Scientist: Which surface does the binder cover on this helix-turn-helix transcriptional regulator from Leuconostoc? The binder is an antibody Fv, and these are the sequences.

Target: MLDQTHYRQMTDEQLKQVTGGHQLPKNLLTLRTGAQLSRRALAEKLNVCTSTIARYEEGKRVPDVDLIIQMAALFNTTCDRMLK

Starting design: VH: QVQLVESGGGVVRPGRSLRLSCAASGFTFSSYEMNWVRQAPGKGLEWVAYINRNGNRKYYRDSVKGRFTISRDDSKNTLYLQMNSLRTEDTAVYYCAREDVDGIGLPDTPQGLDVWGLGTTVTVSS VL: DIVMTQSPLSLSVTPGEPASISCRSSQSLVDGDPNTDLDWYLQKPGHSPQLLIYLVSKRFSGVPDRFSGSGSGTEYTLKISRVEAEDVGVYYCMQSANDTSTFGQGTKLEIK

Predicted structure:
């Protein structure tokens, strides 16, 4: 059974440790464009600024764990798949 | 029938305030983002302000930031623009326009300013 | 703010002939992203603006297929394959790729 604790296992420290090697910017871009969403549309669904989505996709900022969980739910995927 | 009707325009002196209203009907107002767009006499369109569905994210063009406040009251199906410290360059017809920014799952959903009002005229002159 | 520069500012077209209007942004609007928030609007004389194209190339409901949009990066184009009398008015591009939105200065289309 997948539950919410599986999605909450990653800390901010773990996200920082994989920043140089993780694929979240690429994976987010791929998921967003595959869902036919503009950056602005995704920003509205996540309740963040459009410029924040731009920074995530450009690798200039890493989302916190709660936001990664929301992204995974939005795209019907897992936090691990968002990062690999 | 989907409709937006602006009101509250008038003639005022520089430094004064006006409050514009935009009454929405024929659609679920709370499901849409809203914008104000203005047009000075004989000039082009100029975006002024945006408010999201929840009312917790607002954006302004730089020239009005700190002077104008966009707001919405979903219980009254009404969008507002509070305009303080008005200047002569704020003279324009002001339009409200609705937007569906995040049409996920509906690829044919228009994601632009698809419904506009007829506008209300604001004249700022000494 | 991102500046949008339209070209030409005025256009006279013989009915039945094509027209092309370009819009250039001061910075890239998400290069190579087909879901870029770049719209085209028409304001007919005496009327409020109306949406023609959204997300670079998607026609709004009821817009004839003689209208098409394209572009990426800093260059965007609206084409009218065969201009008709009802197409008279002022055309605007608008970007909403970041937090604020910006219109181009407009292109007036007239019939010769």
């Amino acid at each position: 059974m997948l539950d919410q604790t599986h999605y909450r296992q990653m800390t901010d420290e773990q996200l920082k440790q994989v920043t140089g090697g993780h694929q979240l910017p690429k994976n987010l871009l791929t998921l967003r464009t595959g869902a036919q969403l503009s950056r602005r549309a995704l920003a509205e669904k996540l309740n963040v600024c459009t410029s924040t989505i731009a920074r995530y996709e450009e690798g200039k900022r890493v989302p916190d764990v709660d936001l990664i969980i929301q992204m995974a739910a939005l795209f019907n995927t897992t936090c691990d798949r968002m990062l690999k | 029938q989907v409709q937006l009707v602006e009101s509250g325009g008038g003639v005022v002196r520089p430094g004064r305030s006006l409050r514009l209203s935009c009454a929405a009907s024929g659609f679920t107002f709370s499901s849409y983002e809203m914008n104000w767009v203005r047009q000075a006499p004989g000039k082009g369109l100029e975006w002024v302000a945006y408010i999201n569905r929840n009312g917790n994210r607002k954006y302004y063009r730089d020239s009005v930031k700190g002077r104008f406040t966009i707001s919405r009251d979903d219980s009254k199906n009404t969008l507002y623009l509070q305009m303080n410290s008005l200047r002569t360059e704020d003279t324009a017809v002001y339009y409200c326009a609705r937007e569906d920014v995040d049409g996920i799952g509906l690829p044919d959903t228009p994601q632009g300013l698809d419904v506009w009002g007829l506008g209300t005229t604001v004249t700022v002159s000494s | 703010d991102i500046v949008m520069t339209q070209s030409p500012l005025s256009l006279s077209v013989t009915p039945g002939e094509p027209a092309s209007i370009s819009c250039r942004s001061s910075q890239s609007l998400v290069d190579g992203d087909p879901n870029t928030d770049l719209d085209w609007y028409l304001q007919k004389p005496g009327h409020s603006p109306q949406l023609l194209i959204y997300l670079v190339s998607k026609r709004f409901s009821g817009v004839p297929d003689r209208f098409s949009g394209s572009g990426s990066g800093t260059e965007y184009t609206l084409k009218i394959s065969r201009v008709e009398a009802e197409d008279v008015g002022v055309y605007y591009c608008m970007q909403s790729a970041n937090d604020t939105s910006t219109f181009g200065q407009g292109t007036k289309l007239e019939i010769k």

Colleague: It covers a stretch of helices and loops, mainly from Arg32 to Ser51, where charged residues such as Arg40, Glu44 and Lys45 lie among nonpolar ones such as Leu37 and Ala41. Target residues have no prefix, H: and L: mark the binder's heavy and light chains, and numbering is sequential along each chain. All structures here are predicted, and each outcome comes from scoring their interfaces rather than from measurement.

Scientist: Each round is compared with the template, the best design so far. What does glycine in place of H:Val101, in CDR-H3, do?

Colleague: It is inferior by the score. Valine rests against Arg40, Ala41 and Glu44, whereas glycine only grazes the first two, and H:Asp102 loses contact with Ala41 and Glu44. New hydrogen bonds elsewhere apparently fail to compensate.

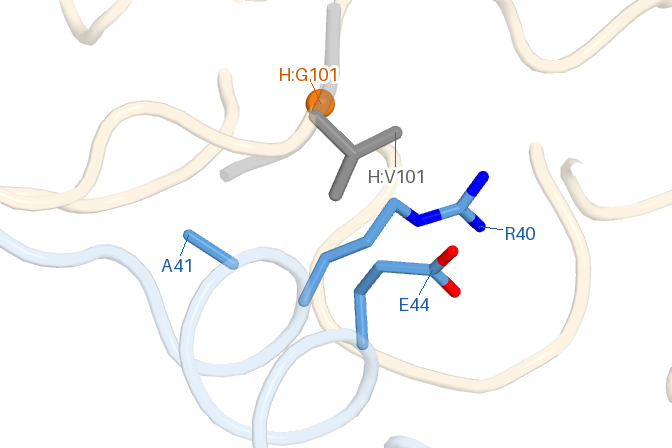
Glycine in place of H:Val101 near Arg40, Ala41 and Glu44, with the old side chain gray, the new one orange and target residues blue. The close-ups each come from a single predicted structure, whose polar contacts are dashed; the text goes by what most predictions agree on, which may be fewer bonds.

Scientist: And leucine in place of H:Pro107, in the same loop?

Colleague: By the score, that is inferior. Proline has no consistent target contact here, and the leucine variant cannot be placed reliably. The contacts offer no explanation, though proline may help shape the loop.

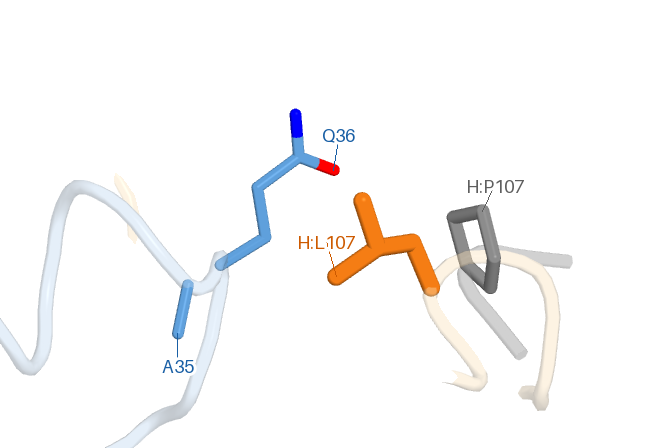
Leucine in place of H:Pro107, with Ala35 and Gln36.

Scientist: What about proline in place of H:Asp102?

Colleague: This is superior by the score and becomes the template. Aspartate lies against Ala41, Glu44 and Lys45; proline meets Leu37 and Ala41 and keeps the backbone hydrogen bond to Lys45. Its ring probably suits that nonpolar patch, while removing a negative charge beside Glu44. Elsewhere, H:Arg53 gains contacts with Glu44 and H:Gln111 bonds to the Gln36 backbone, although some other contacts with Arg40 and Glu44 disappear.

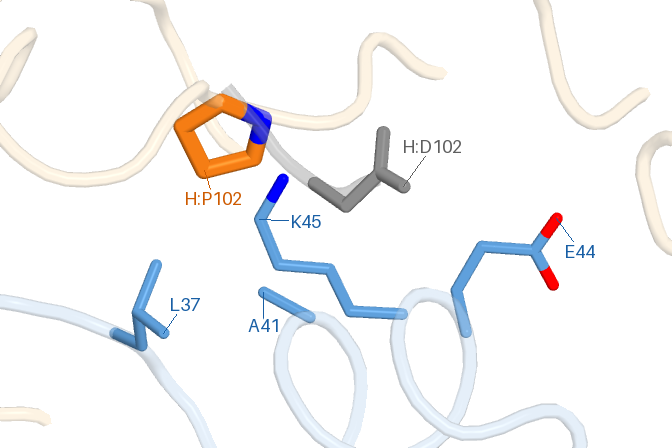
Proline in place of H:Asp102, with Leu37, Ala41, Glu44 and Lys45.

Scientist: How does phenylalanine in place of H:Gln111, also in CDR-H3, fare?

Colleague: It is far inferior by the score. Glutamine hydrogen-bonds to the backbones of Gln36 and Ser38 and to the Ser38 side chain. Phenylalanine's ring cannot supply those bonds, a plausible cause, but the variant's position is too uncertain to interpret.

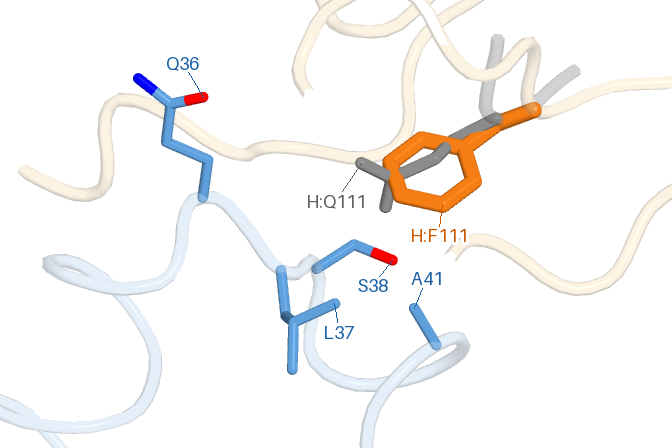
Phenylalanine in place of H:Gln111, with Gln36, Leu37, Ser38 and Ala41.

Scientist: In CDR-H2, what happens with tryptophan in place of H:Arg53?

Colleague: The score rates it far inferior. Arginine lies along Glu44, forming a salt bridge and a backbone hydrogen bond, while tryptophan hardly reaches it. Losing that pairing probably outweighs the hydrogen bond H:Tyr50 regains with Glu44.

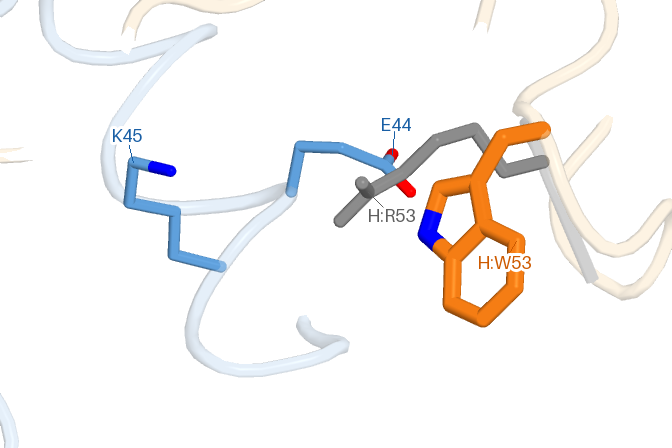
Tryptophan in place of H:Arg53, with Glu44 and Lys45.

Scientist: What about valine in place of H:Arg57, in CDR-H2, together with alanine in place of L:Ser96, in CDR-L3?

Colleague: The pair is superior by the score, and both mutations enter the template. The contacts do not explain why. Arginine has a salt bridge to Glu44 and hydrogen bonds to Asn47 and the Val48 backbone, whereas valine merely brushes Asn47 and Cys49. Serine and alanine both just skim Arg40. Neither mutation can be credited alone.

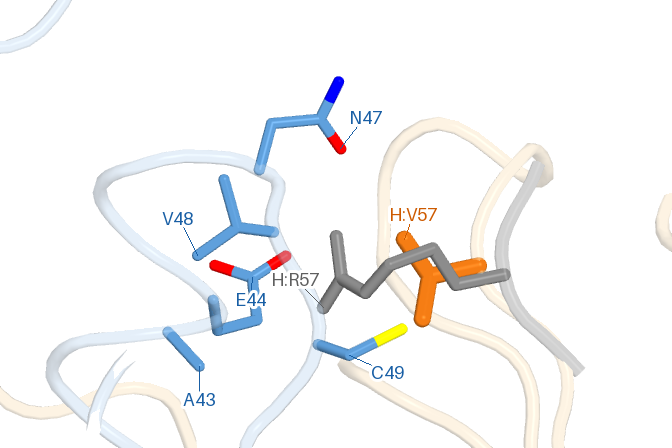
Valine in place of H:Arg57, with Ala43, Glu44, Asn47, Val48 and Cys49.

Scientist: How does tyrosine in place of H:Gln111 compare?

Colleague: It comes out inferior by the score. Tyrosine keeps the bonds to the Gln36 and Ser38 backbones and leans on Ser38 and Ala41, but loses the bond to the Ser38 side chain. H:Pro102 also leaves Leu37, and L:Lys58 loses its bond to Gln36, so the ring may crowd its neighbours.

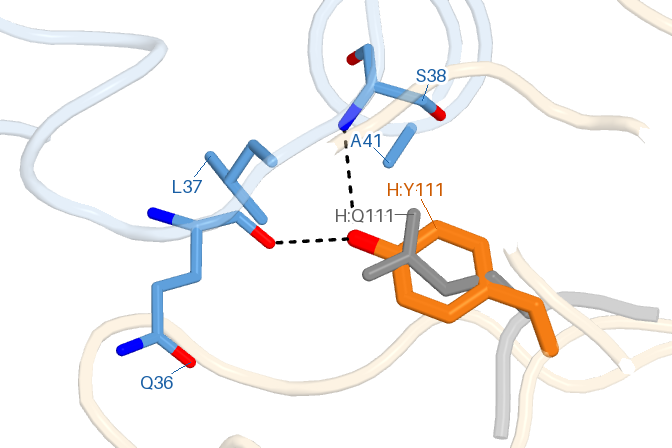
Tyrosine in place of H:Gln111, with Gln36, Leu37, Ser38 and Ala41.

Scientist: And isoleucine in place of H:Val57?

Colleague: Superior by the score, it is carried into the template. Where valine makes only glancing contact, isoleucine settles against Asn47, Val48 and Cys49, so its extra carbon seems to supply the reach. H:Tyr50 also gains contact with Arg40, and H:Gly105 forms a backbone-to-backbone hydrogen bond with Ala35.

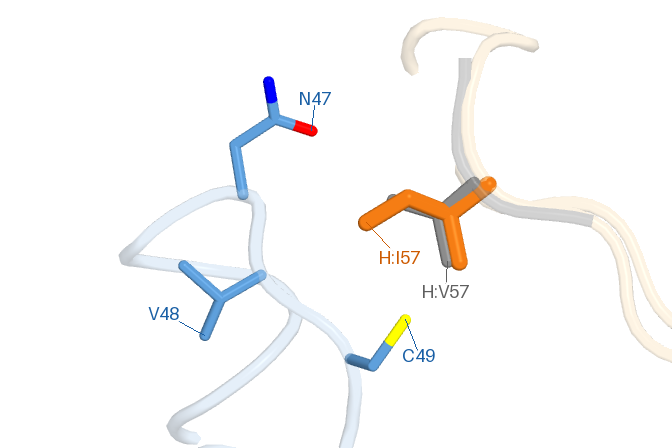
Isoleucine in place of H:Val57, with Asn47, Val48 and Cys49.

Scientist: On this template, what does tyrosine in place of H:Gln111 do?

Colleague: Again the result is inferior by the score. Tyrosine trades the Ser38 side-chain bond for close contact with Ser38 and Ala41. H:Val101 gains Lys45, but H:Pro102 loses Leu37, and both H:Tyr50 and H:Tyr59 lose their hold on Arg40.

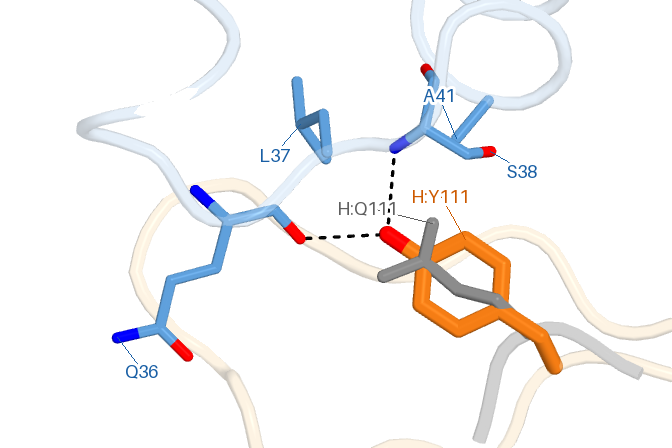
Tyrosine in place of H:Gln111, beside Gln36, Leu37, Ser38 and Ala41.

Scientist: What if a round combines tyrosine in place of H:Gln111 with glutamine in place of L:Asn98, in CDR-L3?

Colleague: That combination is inferior by the score. The light-chain position bonds to Arg40 through its backbone either way. Tyrosine touches Ser38 and Ala41 but retains only the bond to the Gln36 backbone, while H:Pro102 loses Leu37 and H:Tyr59 loses Arg40. Earlier rounds suggest tyrosine contributes, but the light-chain mutation's own effect is unknown.

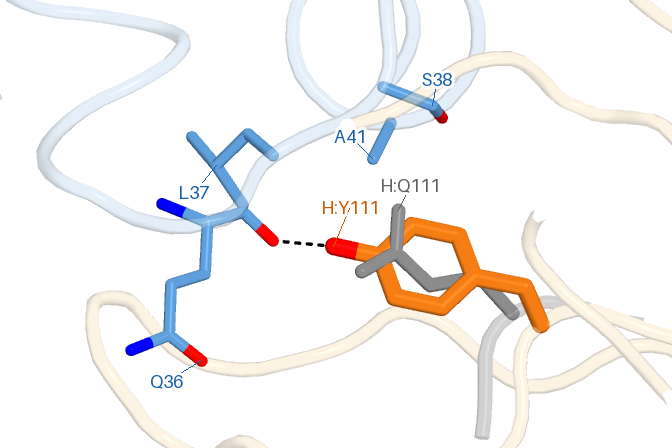
Tyrosine in place of H:Gln111, near Gln36, Leu37, Ser38 and Ala41.

Scientist: What about aspartate in place of H:Pro102?

Colleague: The reversal is inferior by the score. Proline's contacts with Leu37, Ala41 and Lys45 vanish, and aspartate finds no lasting partner. The backbone bonds from H:Arg53 and H:Gly105 go too, suggesting that proline helps organize the surrounding interface.

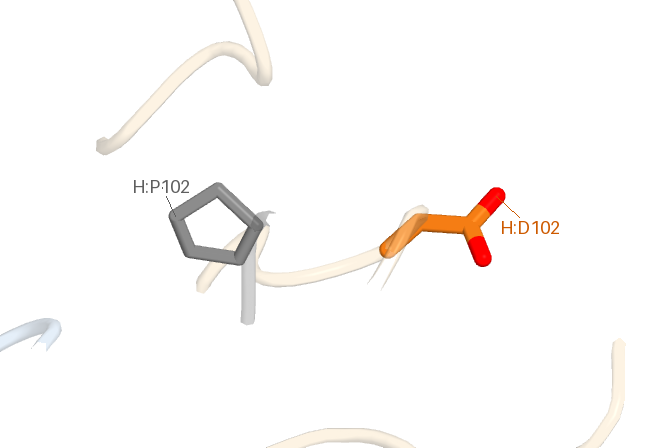
Aspartate in place of H:Pro102, with the old binder overlaid on the new pose and no target residue near enough to draw.

Scientist: And isoleucine in place of H:Gly105, in CDR-H3?

Colleague: By the score, it is inferior. Glycine's backbone bond with Ala35 is lost, and isoleucine makes no stable contact in return. Perhaps that close approach needs glycine's small size or flexibility.

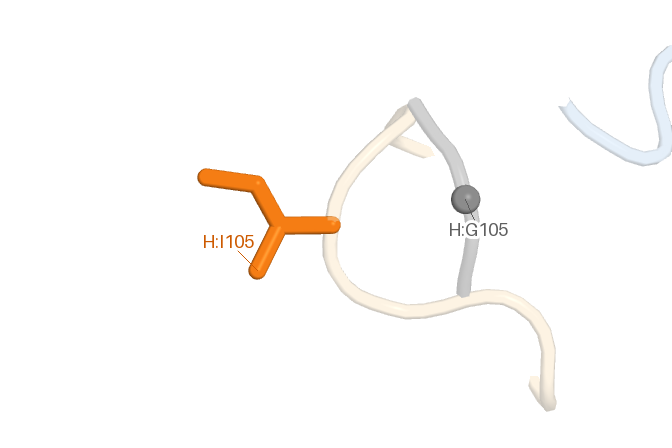
Isoleucine in place of H:Gly105, with the old binder overlaid on the new pose and no target residue within drawing range.

Scientist: How does glutamate in place of L:Ala96 fare?

Colleague: It is about level by the score, so the template keeps alanine. Alanine scarcely meets Arg40, while glutamate presses against it and forms a salt bridge. The cost of stripping water from the charges may cancel that gain.

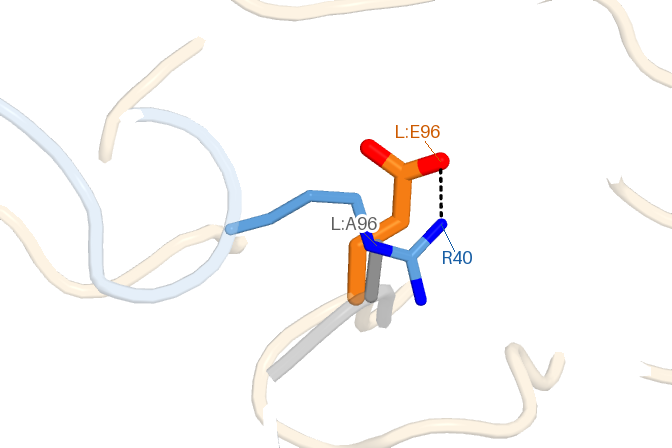
Glutamate in place of L:Ala96, with Arg40.

Scientist: What about glutamate in place of L:Asp99, in the same loop?

Colleague: That mutation is far inferior by the score. Aspartate bonds to the Thr50 and Ser51 backbones and the Ser51 side chain, and its own backbone bonds to Arg40. Glutamate keeps only the Ser51 bonds, and contacts elsewhere with Ala35, Arg39 and Arg40 are lost. Since the charge is unchanged, length is the likely problem.

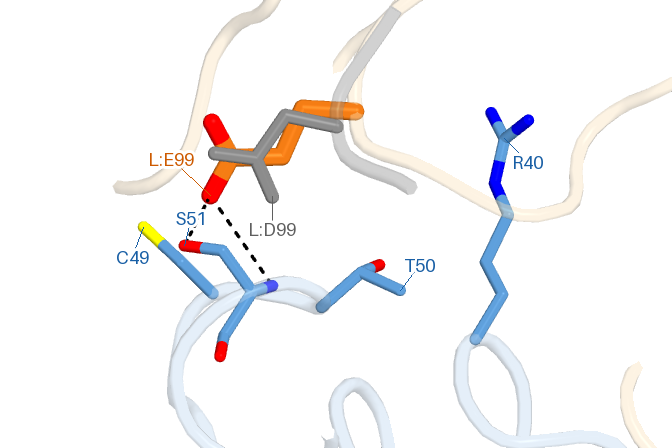
Glutamate in place of L:Asp99, with Arg40, Cys49, Thr50 and Ser51.

Scientist: And isoleucine in place of L:Asn35, in CDR-L1?

Colleague: The two are comparable by the score, and asparagine stays. Both sit against Gln36 and Leu37. Isoleucine adds contact with Thr33 and a backbone bond to Arg32, but L:Val30 loses Arg39, so the changes may offset each other.

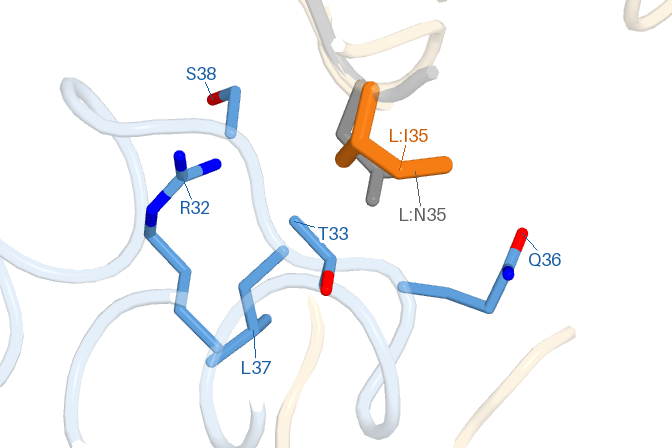
Isoleucine in place of L:Asn35, with Arg32, Thr33, Gln36, Leu37 and Ser38.

Scientist: Which design is best overall?

Colleague: It has proline in place of H:Asp102, isoleucine in place of H:Arg57 and alanine in place of L:Ser96. It is far superior to the start by the score, with moderate confidence in its predicted interface.

Final design: VH: QVQLVESGGGVVRPGRSLRLSCAASGFTFSSYEMNWVRQAPGKGLEWVAYINRNGNIKYYRDSVKGRFTISRDDSKNTLYLQMNSLRTEDTAVYYCAREDVPGIGLPDTPQGLDVWGLGTTVTVSS VL: DIVMTQSPLSLSVTPGEPASISCRSSQSLVDGDPNTDLDWYLQKPGHSPQLLIYLVSKRFSGVPDRFSGSGSGTEYTLKISRVEAEDVGVYYCMQAANDTSTFGQGTKLEIK

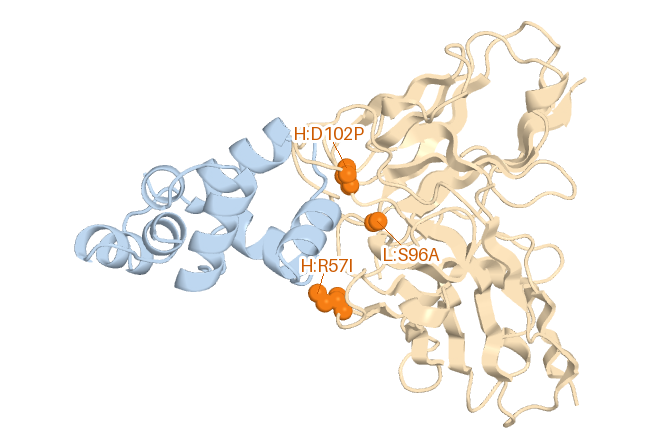
The whole final complex, with the target pale blue, the binder pale orange and side chains that differ from the start as orange spheres.

Scientist: So what does this target want from a binder?

Colleague: The predictions favor nonpolar side chains at two places: H:Pro102 against Leu37 and Ala41, and H:Ile57 against the loop from Asn47 to Cys49. Around them, they favor closely fitted polar partners: positive H:Arg53 for Glu44, the amide of H:Gln111 for Gln36 and Ser38, and short, acidic L:Asp99 for Thr50 and Ser51. The modelled interface also uses salt bridges from H:Glu99 to Arg40 and from L:Asp33 to Arg32, though no round tests them.

They favor keeping H:Val101, H:Gly105 and H:Pro107 in CDR-H3, and avoiding aromatic rings at H:Gln111, tryptophan at H:Arg53, aspartate at H:Pro102 and a longer acid at L:Asp99. Extra contacts alone, even another salt bridge to Arg40, need not improve predicted binding.